Swaps in an antibody Fv against a Kytococcus sedentarius protease inhibitor I9 family protein

A glutamate near the end of an alanine-rich helix stands out on this target, an I9 family protease inhibitor protein from Kytococcus sedentarius. In the starting antibody, heavy-chain arginines pair with its charge.

Target sequence: MQTYIVMLRAPESLSETGGRQSEEGRAAVRAQVEAKAAELEAQGIEVTRTYPALGGLAARLTPERADEISKDPDVLSVSEDQVVSIPEPPTSSPT

Starting antibody: VH: EVQLVQSGAEVKKPGESLKISCKASGYDVEILLLGWVRQMPGKGLEWMGIILPFKPITRYSPSFQGQVTISADKSISTAYLQWSSLKASDTAMYYCARRDVYERNMRYWGQGTLVTVSS VL: DIQMTQSPSSLSASVGDRVTITCQASQDINNRLNWYQQKPGKAPKLLIYDASTLATGVPSRFSGSGSGTDFTLTISSLQPEDIATYYCQQRSQPTRLTFGQGTKVEIK

In silico complex, binder last:
């Protein structure tokens, strides 16, 4: 289990609501994010945080679940949260 | 504001079926996560399961899997908890609760439905 | 499943006293811990979510702290209307939520 950032594709209604910067557009993105968060939680996935202004969320996933979610047509990207743990290469293979 | 109104108290005999309801006002079934909680007399709170009516998705706590049925009728904004054959040990208060999607908690609660199962 | 253990099971305190209730999770749940108040004959009411965030409309005398496995609910100055049973609840497993057994708070 690691934390992944899930970014959603913009909802189609944005063109009808004046884009992401309008209040209607911001509300549509918030609703989409929270609906996806609820869906993932109903599947047993821990959603650690939502980013309604950015159209994303953070969730605790296995790599297998992250791959499944990346195939969702509403999902733009799934990326592992930052890892900053290797300043130097090891002198031997890590396996 | 979300309000949850549950069906009234029930007095039943062992072996009878029962379906209790939880009607939401201001409810949007597409994003509403709704759960059921049991409280046996003098005891604490026990999570029974959740439903997301829009998909639908239903998940049960292991203790309640196969013991009850959680369902919803999205057209009337109502969730249900159902037994095919009641036992005396089903005597309890039953609450419906809606999870607040933004706060990740059980913010909205129904008033409770008392179910009494006795010979 | 994640077990939640509250301490004490019950307590009595005087109006104005500082009251502390603890909750321990059987595994690391980070900050995914909620606190509820239940008065006799009433549905539970959310007090605190995500360990330390006060729910809207809850008096500031209530506070929460902790992370990982050990959590604390504090009432800085107990009031008569705070007579209730208090429950912690983890949300780290969103389809397998669990509550602590409850802490009953009474006035001496």
């Amino acid at each position: 289990m690691q934390t992944y950032i899930v970014m959603l594709r913009a909802p189609e209604s944005l063109s009808e609501t004046g884009g992401r910067q309008s209040e209607e557009g911001r509300a549509a993105v918030r609703a989409q994010v929270e609906a996806k968060a609820a869906e993932l939680e109903a599947q047993g996935i821990e959603v650690t945080r939502t980013y309604p202004a950015l159209g994303g969320l953070a969730a605790r996933l296995t790599p297998e679940r992250a791959d499944e979610i990346s195939k969702d047509p509403d999902v733009l990207s799934v990326s592992e949260d930052q890892v900053v743990s290797i300043p130097e290469p090891p002198t031997s293979s890590p396996t | 504001e979300v309000q949850l109104v549950q069906s009234g108290a029930e007095v039943k005999k062992p072996g009878e079926s029962l379906k209790i309801s939880c009607k939401a006002s201001g409810y949007d079934v597409e994003i509403l996560l709704l759960g059921w909680v049991r409280q046996m007399p003098g005891k604490g709170l026990e999570w029974m399961g959740i439903i997301l009516p829009f998909k639908p998705i239903t998940r049960y706590s292991p203790s309640f899997q196969g013991q009850v049925t959680i369902s919803a009728d999205k057209s009337i904004s109502t969730a249900y908890l159902q037994w095919s054959s009641l036992k005396a040990s089903d005597t309890a208060m039953y609450y419906c609760a809606r999870r607040d999607v933004y706060e990740r908690n059980m913010r909205y609660w129904g008033q409770g439905t008392l179910v009494t199962v006795s010979s | 499943d994640i077990q939640m253990t509250q301490s004490p099971s019950s307590l009595s305190a005087s109006v104005g006293d500082r009251v502390t209730i603890t909750c321990q999770a059987s595994q690391d749940i980070n900050n995914r811990l909620n606190w509820y108040q239940q008065k006799p004959g009433k549905a539970p009411k959310l007090l605190i979510y995500d360990a330390s965030t006060l729910a809207t409309g809850v008096p500031s005398r209530f506070s929460g702290s902790g992370s990982g496995t050990d959590f604390t609910l504090t009432i800085s100055s107990l009031q008569p209307e705070d007579i209730a049973t208090y429950y912690c609840q983890q949300r780290s497993q969103p389809t397998r939520l669990t509550f602590g057994q409850g802490t009953k708070v009474e006035i001496k």

That glutamate is target Glu41. Numbering runs sequentially along each chain, not by an antibody scheme. All structures and outcomes here are computed predictions, and real binding may differ. Each design is made from the baseline, the best design so far.

1. What does heavy-chain I31H do, given that this CDR-H1 isoleucine rests on target Ala35? Computed binding goes up, and this design becomes the baseline. Histidine keeps that contact, reaches target Ala31 and Glu34, and hydrogen-bonds to the Ala31 backbone. Its broader hold on the helix probably explains the gain.

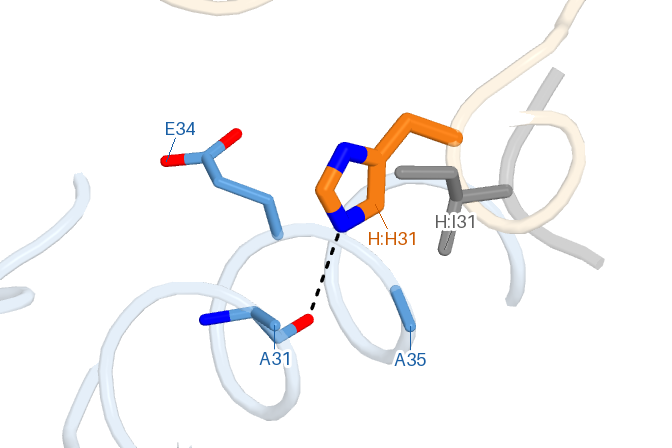
Heavy-chain I31H, with the old side chain gray, the new one orange, and target Ala31, Glu34 and Ala35 blue. These views use one predicted model apiece and draw its polar contacts as dashes; a bond that most other predictions lack is treated as absent in the text.

2. How do heavy-chain L33S, R59Q and R104G fare together? Leu33 lies against target Ala42, Arg59 grazes Ala42 and Gln43, and Arg104 salt-bridges target Glu34 and Glu41 while touching Val47. The design ranks far worse. The antibody shifts, Ser33 and Gln59 only brush the helix, and Gly104 loses contact. The missing salt bridges may contribute, though no swap is isolated.

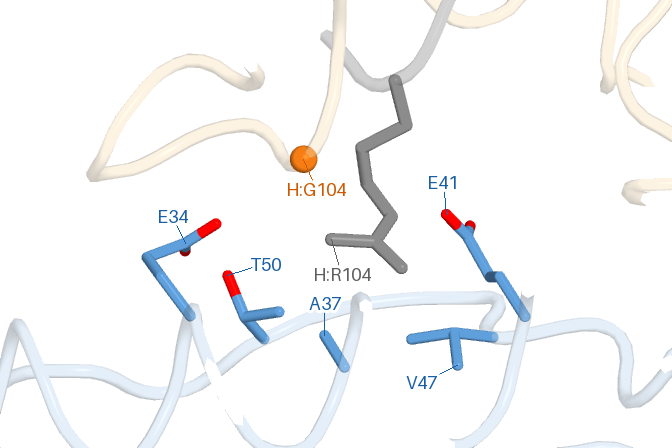
Heavy-chain R104G beside target Glu34, Glu41 and Val47.

3. What follows from heavy-chain H31E, K55N and R104H? His31 contacts target Ala31, Glu34 and Ala35, Lys55 pairs with target Glu39, and Arg104 with Glu34 and Glu41. Predicted binding is far weaker, with no reliable placement of the antibody. Adding negative charge and removing positive charge plausibly suits this acidic helix poorly.

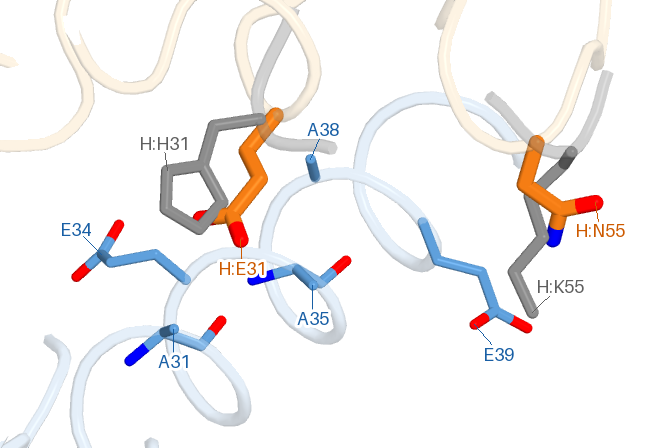
Heavy-chain H31E and K55N overlaid on the baseline pose, near target Glu34, Ala35 and Glu39.

4. Do heavy-chain E30A and M106L matter, when Glu30 only skims target Ala35 and Met106 makes no lasting contact? The pair is predicted to be deleterious. Neither new residue engages the target, but heavy-chain His31 and Arg99 lose some packing against the helix, suggesting an indirect effect on loop shape.

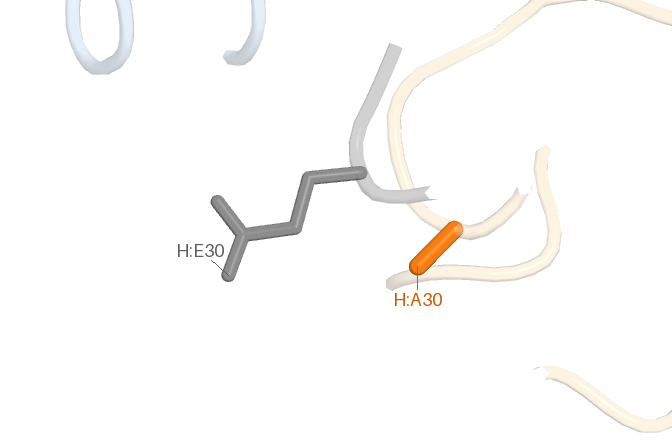
Heavy-chain E30A, with no target residue near enough to draw.

5. What happens with heavy-chain H31T and R99W? His31 hydrogen-bonds to target Ala31, while Arg99 touches target Ala38 and salt-bridges Glu41. The combination is predicted to be neutral, so the baseline stays. Thr31 sits against target Glu34 and Ala35, Trp99 hydrogen-bonds to Glu41, and heavy-chain Arg98 gains a salt bridge to target Glu34. These contacts may offset those lost.

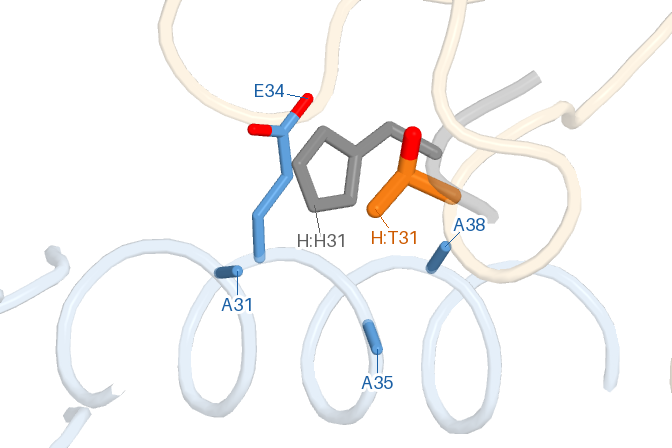
Heavy-chain H31T with target Ala31, Glu34, Ala35 and Ala38.

6. Heavy-chain Lys55 pairs with target Glu39, and Arg104 with Glu34 and Glu41, so what do K55Y and R104V do? Computed binding goes down sharply, and no dependable pose emerges. Neither replacement can form a salt bridge, a possible cause, although their shares cannot be separated.

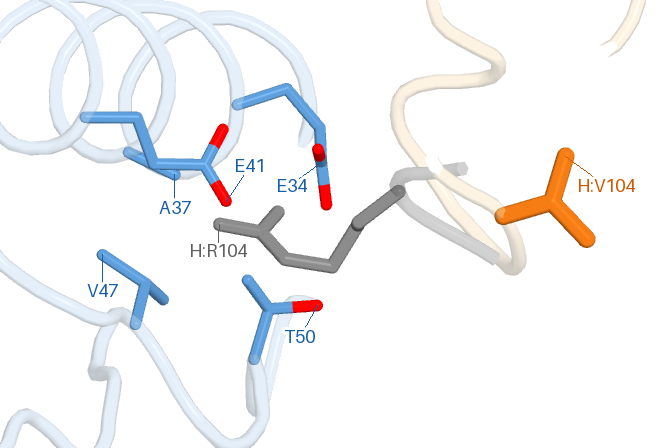
Heavy-chain R104V overlaid on the baseline pose, near target Glu34, Glu41 and Val47.

7. Where do heavy-chain L33F, L52M and R99W lead? Leu33 touches target Ala42, Leu52 covers Ala38, Glu39 and Ala42, and Arg99 meets Ala38 and Glu41. This design ranks far worse, and its placement is uncertain. Since Trp99 is tolerated in design 5, suspicion falls on replacing the leucines, which may fit the alanines closely.

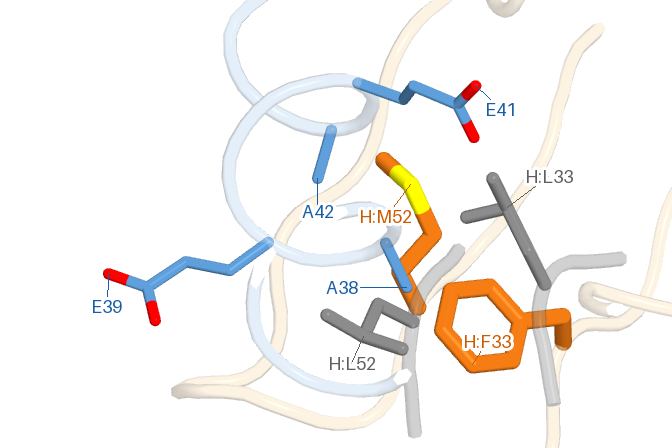
Heavy-chain L52M and L33F beside target Ala38, Glu39, Glu41 and Ala42.

8. What is the effect of light-chain P94A, at a CDR-L3 proline that nestles against target Glu41, Gly44, Ile45 and Glu46? Predicted binding is much weaker, with no trustworthy pose. In this baseline, the rigid ring may supply packing or loop shape where the target helix ends.

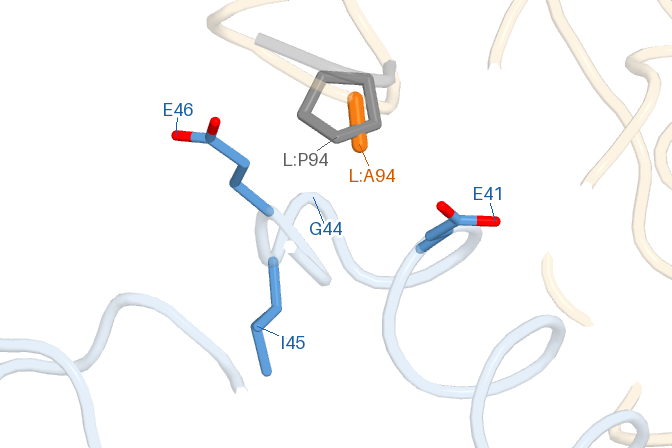
Light-chain P94A overlaid on the baseline pose, with target Glu41, Gly44, Ile45 and Glu46.

9. How does heavy-chain L33F behave alone, replacing the leucine against target Ala42? It is predicted to be strongly deleterious, leaving the complex poorly defined. The aromatic ring is probably too bulky so near the helix, and this swap could suffice to explain design 7.

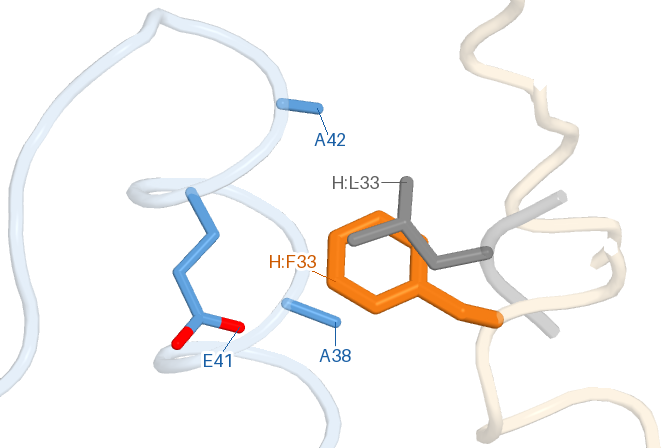
Heavy-chain L33F with target Ala38, Glu41 and Ala42.

10. What comes of heavy-chain I57E, R59K and R104L? Ile57 leans on target Ala42, Arg59 brushes Ala42 and Gln43, and Arg104 bridges Glu34 and Glu41. Computed binding goes down steeply, and the pose is unresolved. The swaps together make the antibody more negative, which may be unfavorable opposite these glutamates.

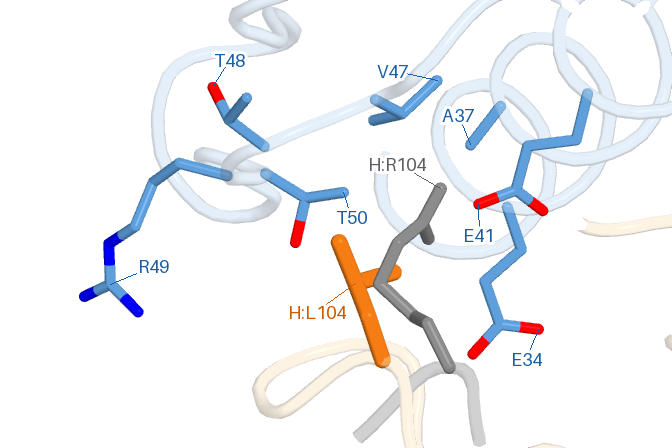
Heavy-chain R104L near target Glu34, Glu41, Val47 and Thr50.

11. How do heavy-chain Y102F and light-chain R91S compare with the baseline, where Tyr102 has no stable contact and Arg91 grazes target Val47? Predicted binding is far stronger, and both swaps are carried forward. Phe102 settles against target Glu34, Ala37 and Thr50, while Ser91 makes no persistent contact. Losing the hydroxyl may let the ring lodge between helix and strand, though removing the arginine could also contribute.

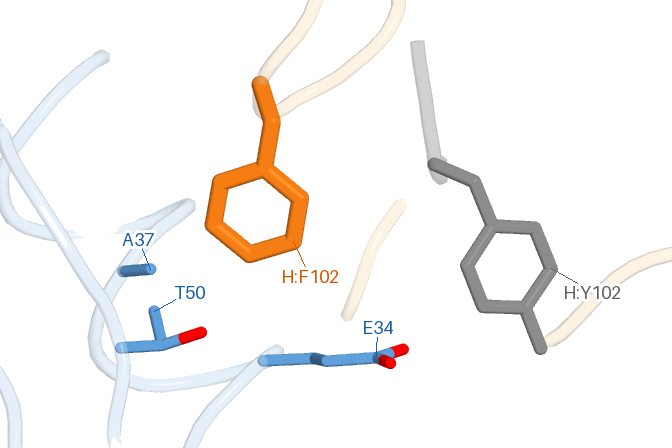
Heavy-chain Y102F, with the old antibody overlaid on the new pose, beside target Glu34, Ala37 and Thr50.

12. What results when heavy-chain R99W joins light-chain P94A and T95S? Arg99 salt-bridges target Glu41, Pro94 contacts Glu41, Gly44 and Glu46, and Thr95 touches Ala42. The design ranks better and becomes the baseline. Trp99 and Ser95 make only glancing contacts, but the Ala94 backbone hydrogen-bonds to target Glu41, and heavy-chain Arg59 to the backbone of target Gln43. Alanine offers an amide hydrogen that proline lacks, yet design 8 suggests that any benefit depends on the surrounding swaps.

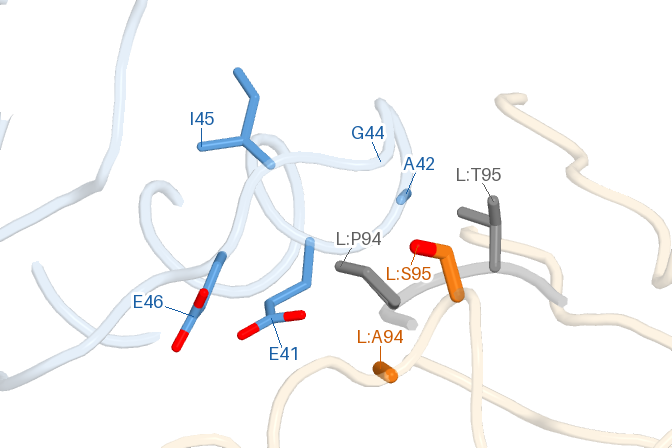
Light-chain P94A and T95S near target Glu41, Ala42, Gly44 and Glu46.

13. What about heavy-chain R59Q and R104F with light-chain S92Y? The arginines now hydrogen-bond to the target backbone at Gln43 and Val47, respectively, and Ser92 skims target Glu46. The set is predicted to be highly deleterious, with no convincing pose. Lost hydrogen bonds or crowding by the new rings could be responsible.

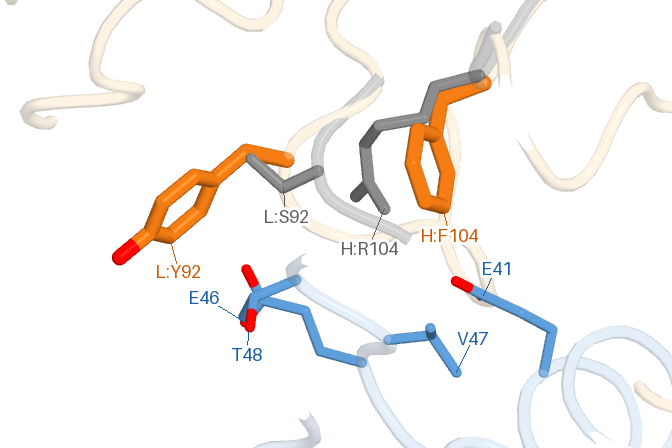
Heavy-chain R104F and light-chain S92Y overlaid on the baseline pose, near target Glu41, Glu46, Val47 and Thr48.

14. Does heavy-chain E30K, reversing a charge that rests on target Ala35, change the ranking? Computed binding is about the same, and the baseline keeps Glu30. Lysine only brushes that alanine, so charge seems to matter little at this edge.

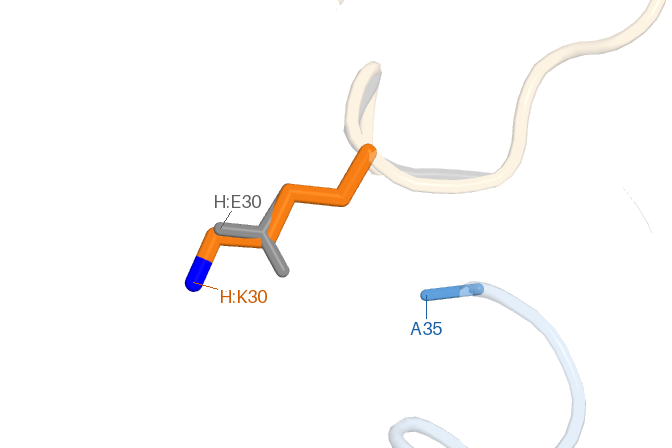
Heavy-chain E30K beside target Ala35.

15. What does heavy-chain R104V do by itself, replacing the arginine that hydrogen-bonds to the backbone of target Val47? It ranks far worse. Val104 has no sustained contact, and a new hydrogen bond from heavy-chain Tyr27 to target Glu34 does not compensate. Arginine's long reach and polar tip probably matter, consistent with every other replacement here.

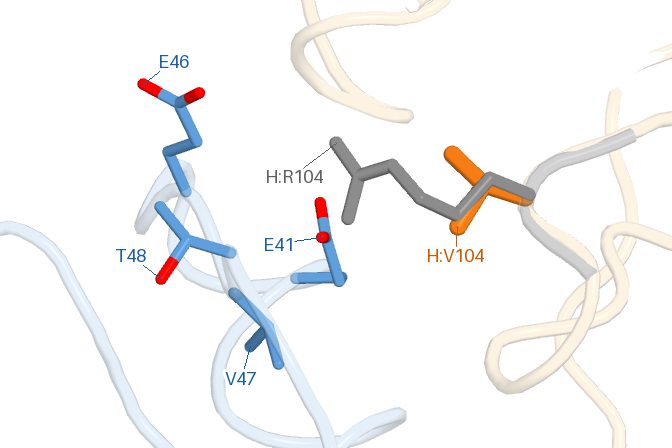
Heavy-chain R104V with target Glu41, Glu46, Val47 and Thr48.

Design 12 is the overall best, ranking far better than the start with a confidently predicted interface. It carries heavy-chain I31H, R99W and Y102F, and light-chain R91S, P94A and T95S.

Final antibody: VH: EVQLVQSGAEVKKPGESLKISCKASGYDVEHLLLGWVRQMPGKGLEWMGIILPFKPITRYSPSFQGQVTISADKSISTAYLQWSSLKASDTAMYYCARWDVFERNMRYWGQGTLVTVSS VL: DIQMTQSPSSLSASVGDRVTITCQASQDINNRLNWYQQKPGKAPKLLIYDASTLATGVPSRFSGSGSGTDFTLTISSLQPEDIATYYCQQSSQASRLTFGQGTKVEIK

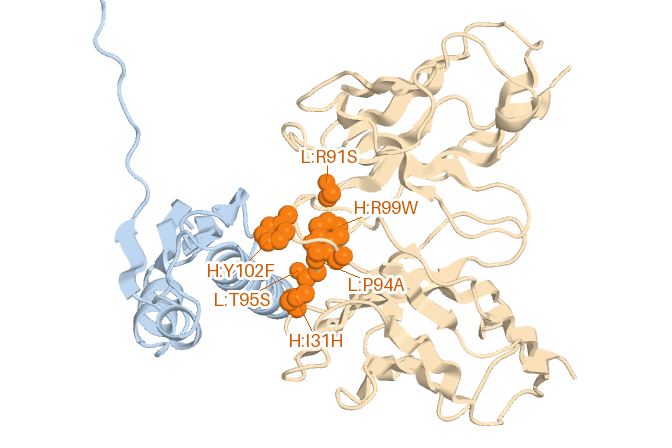
The final complex, with the target pale blue, the antibody pale orange, and side chains that differ from the start as orange spheres.

The predictions favor aliphatic side chains over target Ala38 and Ala42, supplied by heavy-chain Leu33, Leu52 and Ile57. Polar partners meet the target's glutamates: heavy-chain His31 and Arg98 at Glu34, heavy-chain Lys55 at Glu39, and the light-chain Ala94 backbone at Glu41. Heavy-chain Arg104 and Arg59 reach the target backbone, with the clearest evidence for Arg104. Phenylalanine at heavy-chain 102, favored together with light-chain Ser91, extends the interface to target Thr50 and Pro52.

The predictions disfavor replacing heavy-chain Arg104, placing a bulky ring at heavy-chain 33, and removing light-chain Pro94 without the accompanying swaps.